The target is a BLUF domain-containing protein from Aquimarina.

Target sequence: MSKLSCAIYISKENISFTNESIIDLVDIARKANQIHQITGFIYYRQQYFLQYIEGHPDEVKQLLKQLEKDSRHTIINYFIDDQLEQRRFVEWRMGRLDNDKLIQIKFEDVILDYLYWIKKYTKANHSTNDFKNTWSMVDKLASFRNKGITIDS

Starting minibinder: SDEDEEIEAIIEELERLVNSPDSDPKEILFMIFDALRKEFSSPDFNAKQPRFIDRLLELLFKAFDRLENQ

Co-folded model of the target and the binder:
């Protein structure tokens, strides 16, 4: 069996998204991802997106190209892993993670802030440790979301 | 610095809590989230504080492991 690919990125919106426009975006993404066998999640906090996608390498690569060209946002930082053994989010054609209360800190916020921090305050090239930490955090997020365990406060 | 001593003390207390079987790993996770968010948002570092981030992430993963094993 050939390996899968995955990518995670943080981006900043270039237009103002409302809750309704995020719902529409997610619905369109779910339909496309079902056809292309892509799973993952999207998280929106204020002006920022955190998105994770996984699937067959050619499909992930094509979706990343489309996301890079999408003028509604600008990608700030990203990681790609072409050696994914199995999906992290098998049932999540595009799970939305941003419907929680404003006053609580969520693990998705930590991941988003980490990717932002790496880009702003470290050298341009990702270290091996940055790569490992990023995927370890995604692994933990997947484990708890798949089990239905809430890690939100 | 005084700020470095403060974060060092926070990390040491978090280490003690993570290693205590009586502690609640979910509560410890939120304490670690707060500490990480504070370090990520600090405006004072040109050189960044990767050693504190690395230690906090290690504790984060240990606390998640405890929560998974409940």
């Amino acid at each position: 069996m050939s390996k899968l690919s995955c990518a995670i990125y943080i981006s900043k919106e270039n237009i103002s998204f409302t809750n309704e426009s995020i719902i529409d975006l997610v619905d369109i993404a779910r339909k496309a991802n079902q056809i292309h066998q892509i799973t993952g999640f999207i998280y929106y906090r204020q002006q920022y997106f955190l998105q994770y996608i996984e699937g067959h390498p050619d499909e992930v690569k094509q979706l990343l190209k489309q996301l890079e060209k999408d003028s509604r946002h600008t990608i700030i930082n990203y990681f790609i892993d072409d050696q994914l053994e199995q999906r992290r989010f098998v049932e999540w054609r595009m799970g939305r993670l941003d419907n929680d209360k404003l006053i609580q800190i969520k693990f998705e916020d930590v991941i988003l802030d980490y990717l932002y921090w790496i880009k702003k305050y470290t050298k341009a090239n990702h270290s091996t440790n940055d790569f490992k930490n990023t995927w370890s955090m995604v692994d933990k997020l997947a484990s708890f979301r798949n089990k239905g365990i809430t890690i939100d406060s | 610095s005084d700020e470095d001593e403060e974060i060092e003390a926070i990390i040491e207390e978090l280490e003690r809590l993570v290693n205590s079987p009586d502690s609640d790993p979910k509560e410890i996770l939120f304490m670690i989230f707060d500490a990480l968010r504070k370090e990520f948002s600090s405006p004072d570092f040109n050189a960044k504080q990767p050693r504190f981030i690395d230690r906090l992430l290690e504790l984060l993963f240990k606390a998640f492991d405890r929560l998974e094993n409940q």

Every structure and change in binding described here is a computed prediction, not a measurement.

## Variant 1: F33G

The F33G swap is predicted to be harmful. Phe33, on the binder's second helix, lies against a hydrophobic patch formed by the target's Ile105, Phe107 and Val110, whereas glycine only grazes Val110. Removing the ring probably leaves that patch poorly covered, and glycine also tends to destabilize helices. The starting design remains the incumbent.

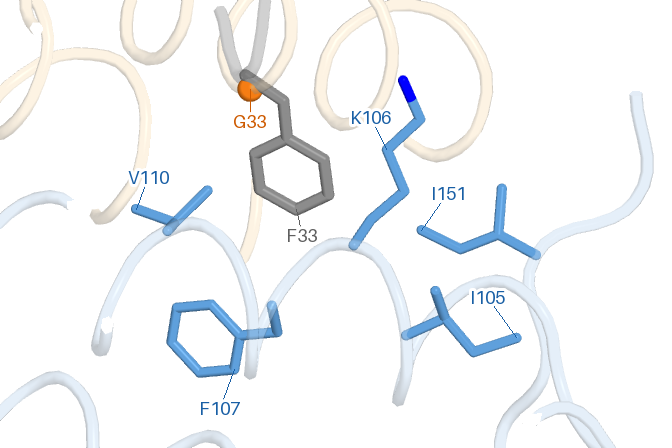
F33G near the target's Ile105, Phe107 and Val110, with the old side chain in gray, the new in orange and target residues in blue. Only one of the repeated predictions is pictured each time, with dashes for its possible hydrogen bonds; the text counts only contacts that most of the models share.

## Variant 2: L29M

With L29M, the modelled interface improves. Leu29, a turn earlier on the same binder helix, has no lasting contact with the target, but methionine reaches Ile151 in a target loop. Its longer, flexible side chain plausibly bridges a gap that leucine cannot. The binder's Glu68 also gains a salt bridge to the target's Lys147, although some packing along the binder's third helix is lost. This variant becomes the incumbent.

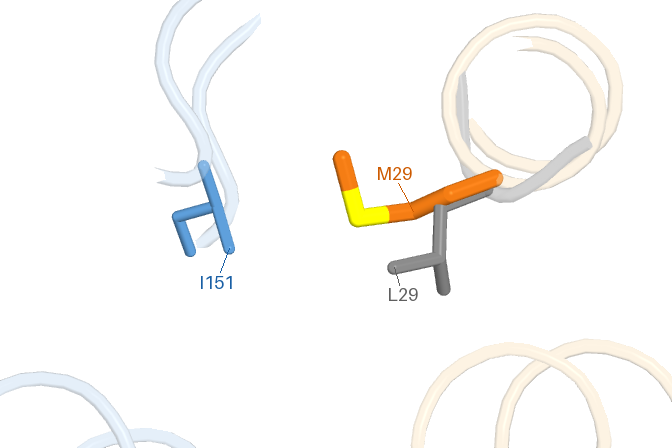
L29M beside the target's Ile151.

## Variant 3: F33R/E68D

The pair F33R/E68D is predicted to impair binding severely. The binder's Arg33 still touches the target's Ile105 and Val110, but loses Phe107 and brings a charge to a nonpolar patch. Near the end of the binder's third helix, Glu68 pairs with the target's Lys140 and Lys147, hydrogen-bonds to Ser143 and rests on Phe144. The shorter aspartate holds only Lys147. Either swap could be responsible, and neither is kept.

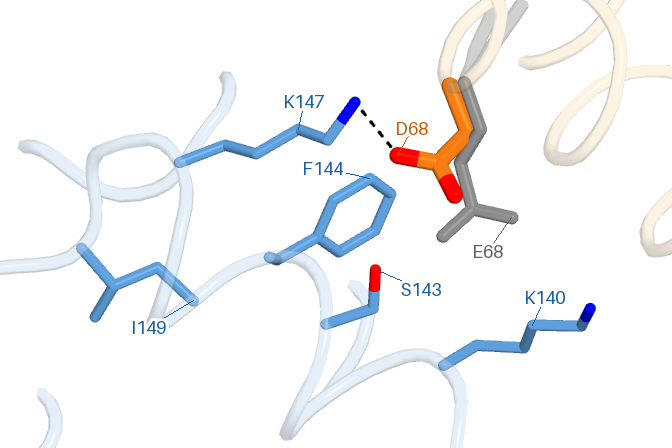
E68D with the target's Lys140, Ser143, Phe144 and Lys147.

## Variant 4: F45T/L57F

By the model, F45T/L57F is more likely to bind than the incumbent. Binder position 45 sits in a loop and makes no regular target contact as either residue. On the third helix, Phe57 keeps leucine's contacts with the target's Tyr114 and Asn133 and adds Met137. The larger ring may fill this space better, though this variant alone cannot divide the credit. Both swaps join L29M in the new incumbent.

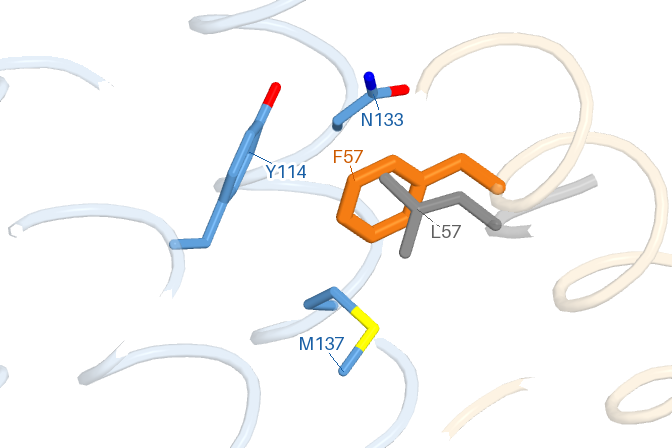
L57F among the target's Tyr114, Asn133 and Met137.

## Variant 5: F30S/E68T

The modelled interface deteriorates under F30S/E68T. Phe30, on the binder's second helix, lies against the target's Lys106 and Ile151, and serine holds neither. The binder's Thr68 only brushes the target's Lys147, giving up glutamate's two salt bridges and its hydrogen bond to Ser143. Packing and charge pairing disappear together, so their costs cannot be separated. The incumbent stays.

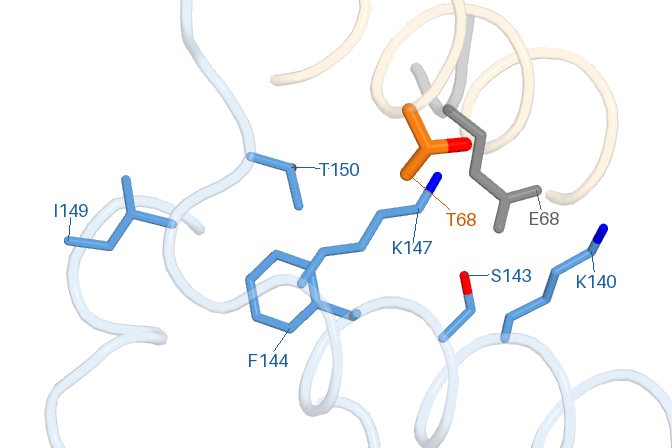
E68T near the target's Lys140, Ser143, Phe144 and Lys147.

## Variant 6: R51F/D54N

R51F/D54N is predicted to be harmless, with no real gain either. Neither residue at binder loop position 51 engages the target consistently. On the third helix, Asp54 hydrogen-bonds to the target's Asn129 and Asn133 but sits near the like-charged Asp130. Asparagine removes that repulsion while losing the hydrogen bond to Asn129, and the two effects may cancel. The swaps are not carried forward.

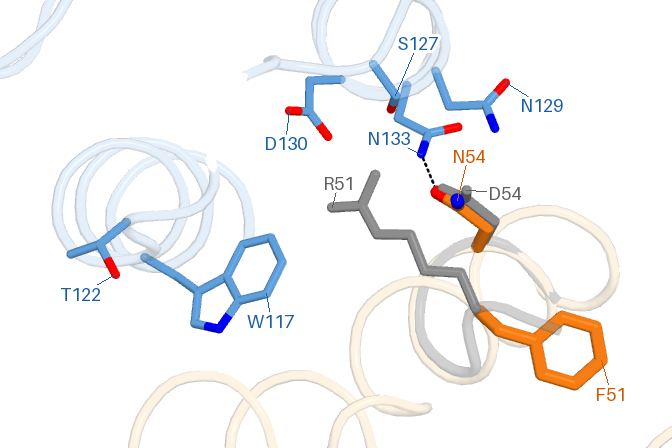
D54N and R51F, with target residues including Asn129, Asp130 and Asn133.

## Variant 7: F64Y

F64Y makes the design less likely to bind, by the model. Phe64, on the binder's third helix, nestles among the target's Phe107, Met137, Lys140 and Phe144. Tyrosine adds hydrogen bonds to the target's Ser143 and the backbone of Phe144, but loses Met137, and the binder's Glu68 loses its salt bridge to Lys140. The new bonds apparently do not compensate for the altered fit. Phe64 is retained.

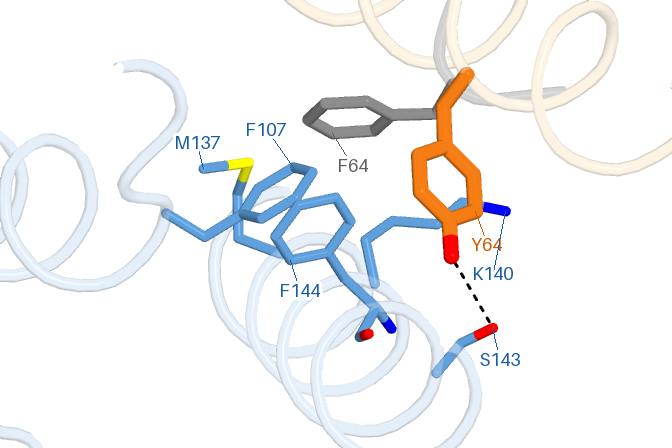
F64Y among the target's Phe107, Met137, Lys140, Ser143 and Phe144.

## Variant 8: F57L

Reverting one binder position with F57L is predicted to impair binding. Leucine still meets the target's Tyr114 and Asn133, but no longer reaches Met137. Because Thr45 stays in place, this comparison isolates position 57 and shows that the model favors phenylalanine there, probably for its extra reach. The incumbent keeps Phe57.

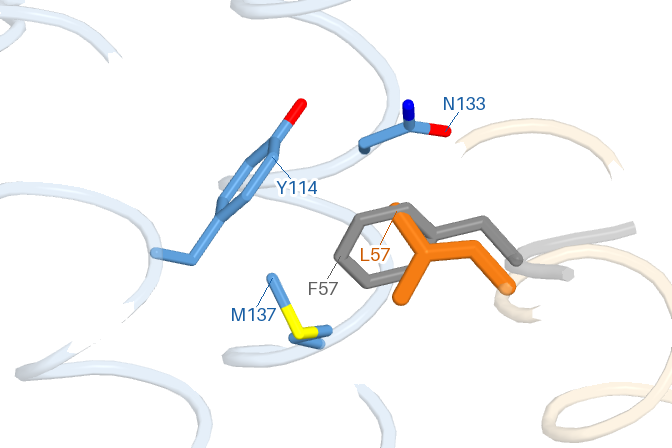
F57L with the target's Tyr114, Asn133 and Met137.

## Variant 9: F40I

The model predicts F40I to be harmful. Phe40, late in the binder's second helix, touches the target's Asp113, Tyr114 and Trp117, and isoleucine touches the same three, so the contacts do not explain the result. A flat ring may simply suit the two aromatic neighbors better than a smaller, branched side chain. The swap is dropped.

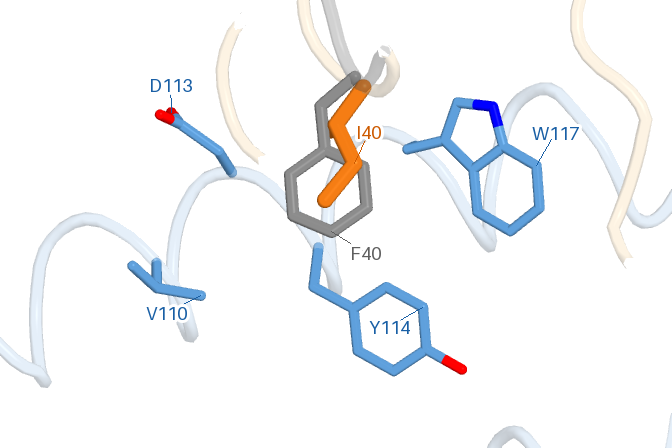
F40I against the target's Asp113, Tyr114 and Trp117.

## Variant 10: F64H

With F64H, the modelled interface deteriorates sharply. The binder's His64 retains the target's Phe107 and Lys140 but loses both Met137 and Phe144, and the binder's Glu68 again loses its salt bridge to Lys140. A smaller, more polar ring seems a poor match for this largely hydrophobic site. The incumbent is unchanged.

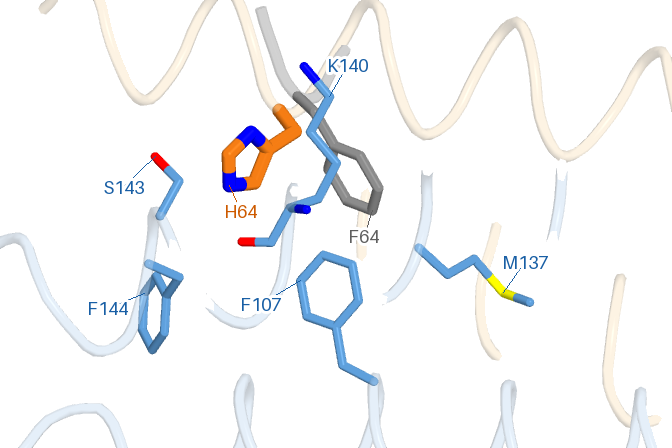
F64H near the target's Phe107, Met137, Lys140 and Phe144.

## Variant 11: P43F/I53F

The P43F/I53F variant is much less likely to bind, by the model. In the binder's loop, Pro43 only skims the target's Tyr121, while phenylalanine lies against both Tyr121 and Trp117. Binder position 53, early in the third helix, touches that tryptophan before and after. The added contacts do not account for so large a drop. Crowding around the tryptophan or the loss of proline's rigidity could contribute. Both swaps are discarded.

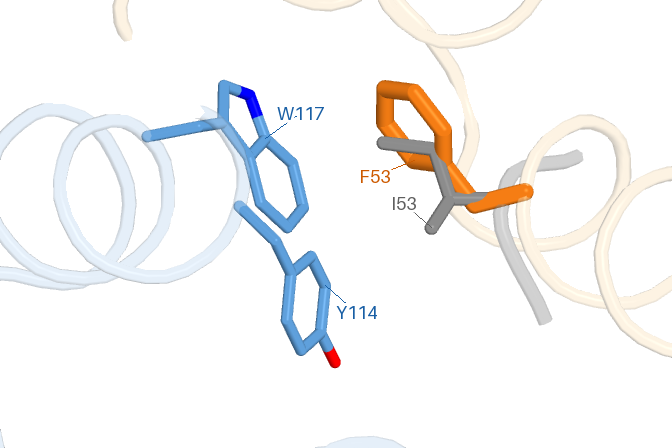
I53F beside the target's Tyr114 and Trp117.

## Variant 12: R37Y/F57W

R37Y/F57W is predicted to be very harmful. The model cannot place this binder with confidence, so its new contacts are unknown. In the incumbent, Arg37 on the second helix forms salt bridges to the target's Asp109 and Asp113, despite the target's Arg45 nearby. Tyrosine cannot supply that charge, and tryptophan may be too bulky for binder position 57, but both explanations are conjecture. The incumbent stands.

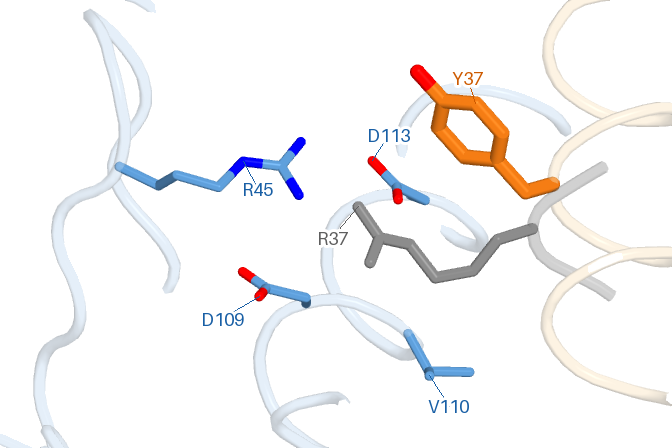
R37Y with the target's Arg45, Asp109, Val110 and Asp113.

## Variant 13: F61A

For F61A, the prediction is impaired binding. Phe61, midway along the binder's third helix, covers the target's Ser136 and Met137, while alanine keeps neither contact. The salt bridge from the binder's Asp65 to the target's Lys140 also disappears. Alanine suits a helix well, so lost packing is the likelier cause. Phe61 stays.

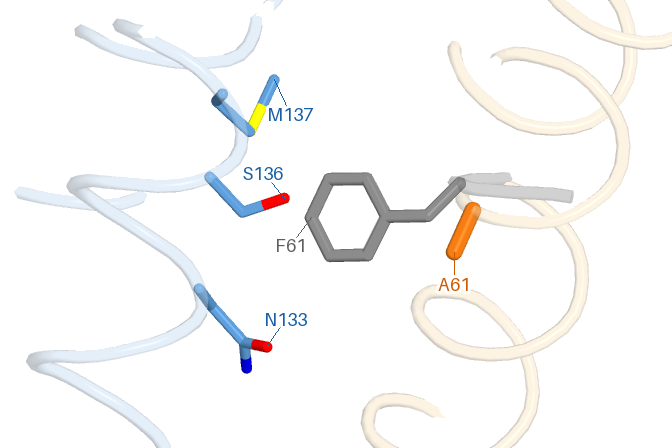
F61A near the target's Asn133, Ser136 and Met137.

## Variant 14: I53D

The modelled interface deteriorates greatly with I53D. The binder's Ile53 rests on the target's Trp117, whereas aspartate finds no stable partner. The swap removes a nonpolar contact and probably leaves a charge poorly solvated beside the tryptophan ring. Further away, the binder's Arg37 loses its salt bridge to the target's Asp109. The incumbent keeps Ile53.

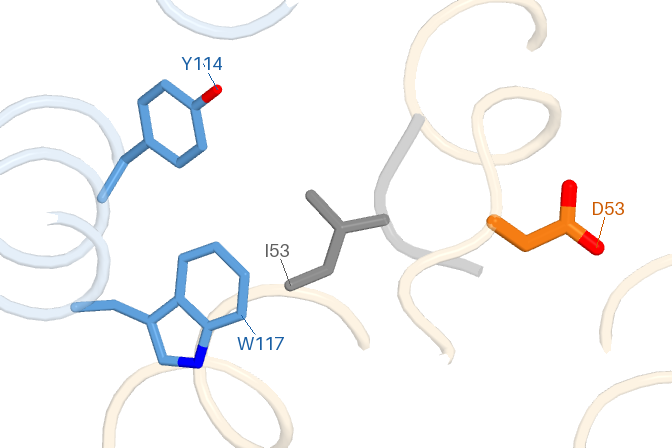
I53D next to the target's Tyr114 and Trp117.

## Variant 15: F64W

By the model, F64W leaves the design less likely to bind. The binder's Trp64 meets the target's Phe107, Lys140 and Phe144 but misses Met137, as tyrosine and histidine do. The binder's Leu67 and Glu68 also come away from the target's Phe144. With all three replacements faring worse, this site appears to select for phenylalanine's particular shape and nonpolar character. The swap is rejected.

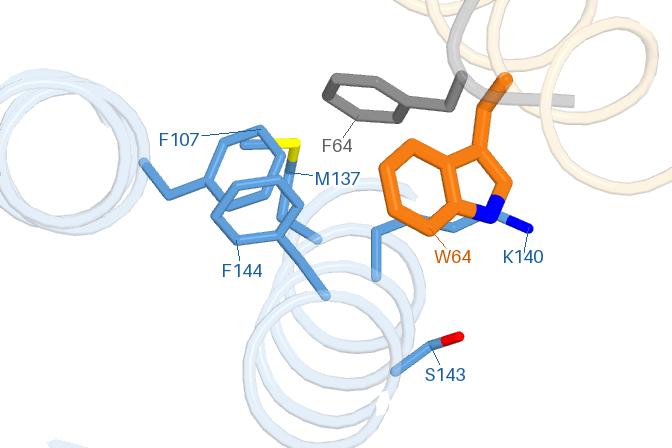
F64W among the target's Phe107, Met137, Lys140 and Phe144.

## Variant 16: L36F/D54E

Together, L36F/D54E are predicted to impair binding greatly. On the binder's second helix, Leu36 only just reaches the target's Val110, and phenylalanine presses against it, while the binder's Arg37 loses contact with that valine. The binder's Glu54 keeps a hydrogen bond to the target's Asn133 but not to Asn129. The same bond is lost harmlessly in R51F/D54N, so crowding by the new ring or glutamate's extra length may matter more. Neither swap is isolated or kept.

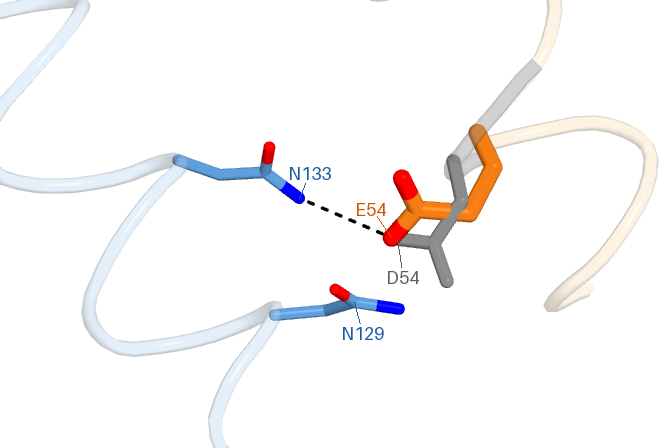
D54E with the target's Asn129 and Asn133.

## The final design

The best design overall is variant 4, carrying L29M/F45T/L57F. By the model, it is far more likely to bind than the starting design, and its interface is predicted with confidence.

Final sequence: SDEDEEIEAIIEELERLVNSPDSDPKEIMFMIFDALRKEFSSPDTNAKQPRFIDRLFELLFKAFDRLENQ

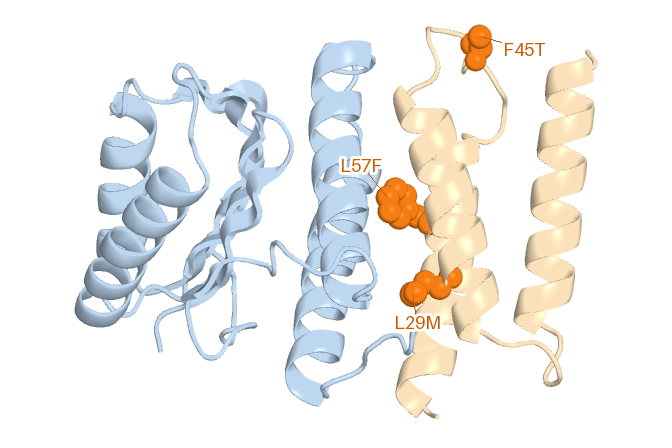
The final complex, with the target in pale blue, the binder in pale orange and side chains that differ from the start as orange spheres.

The predictions favor a hydrophobic face across the binder's second and third helices. Phenylalanine is preferred at binder position 33 against the target's Phe107 and Val110, at 40 against Tyr114 and Trp117, and at 57, 61 and 64 around Met137. The binder's Ile53 supplies a nonpolar partner for the target's Trp117. Methionine is favored over leucine at binder position 29, although its target partner varies and is Ile103 in the final model.

Around this core, the favored design keeps the binder's Arg37 against the target's Asp109 and Asp113, Glu68 between Lys140 and Lys147, Phe30 on Lys106 and Ile151, and a short hydrogen-bonding side chain at 54 beside Asn133. The evidence for these is less direct, since each is changed only alongside another swap.

The model disfavors shrinking the core phenylalanines, putting a negative charge at binder position 53, and using a larger or more polar ring at 64. Extra bulk needs caution too: it is predicted to help when leucine becomes phenylalanine at 57, but the paired swaps that add rings at 36, 43 and 53 fare much worse.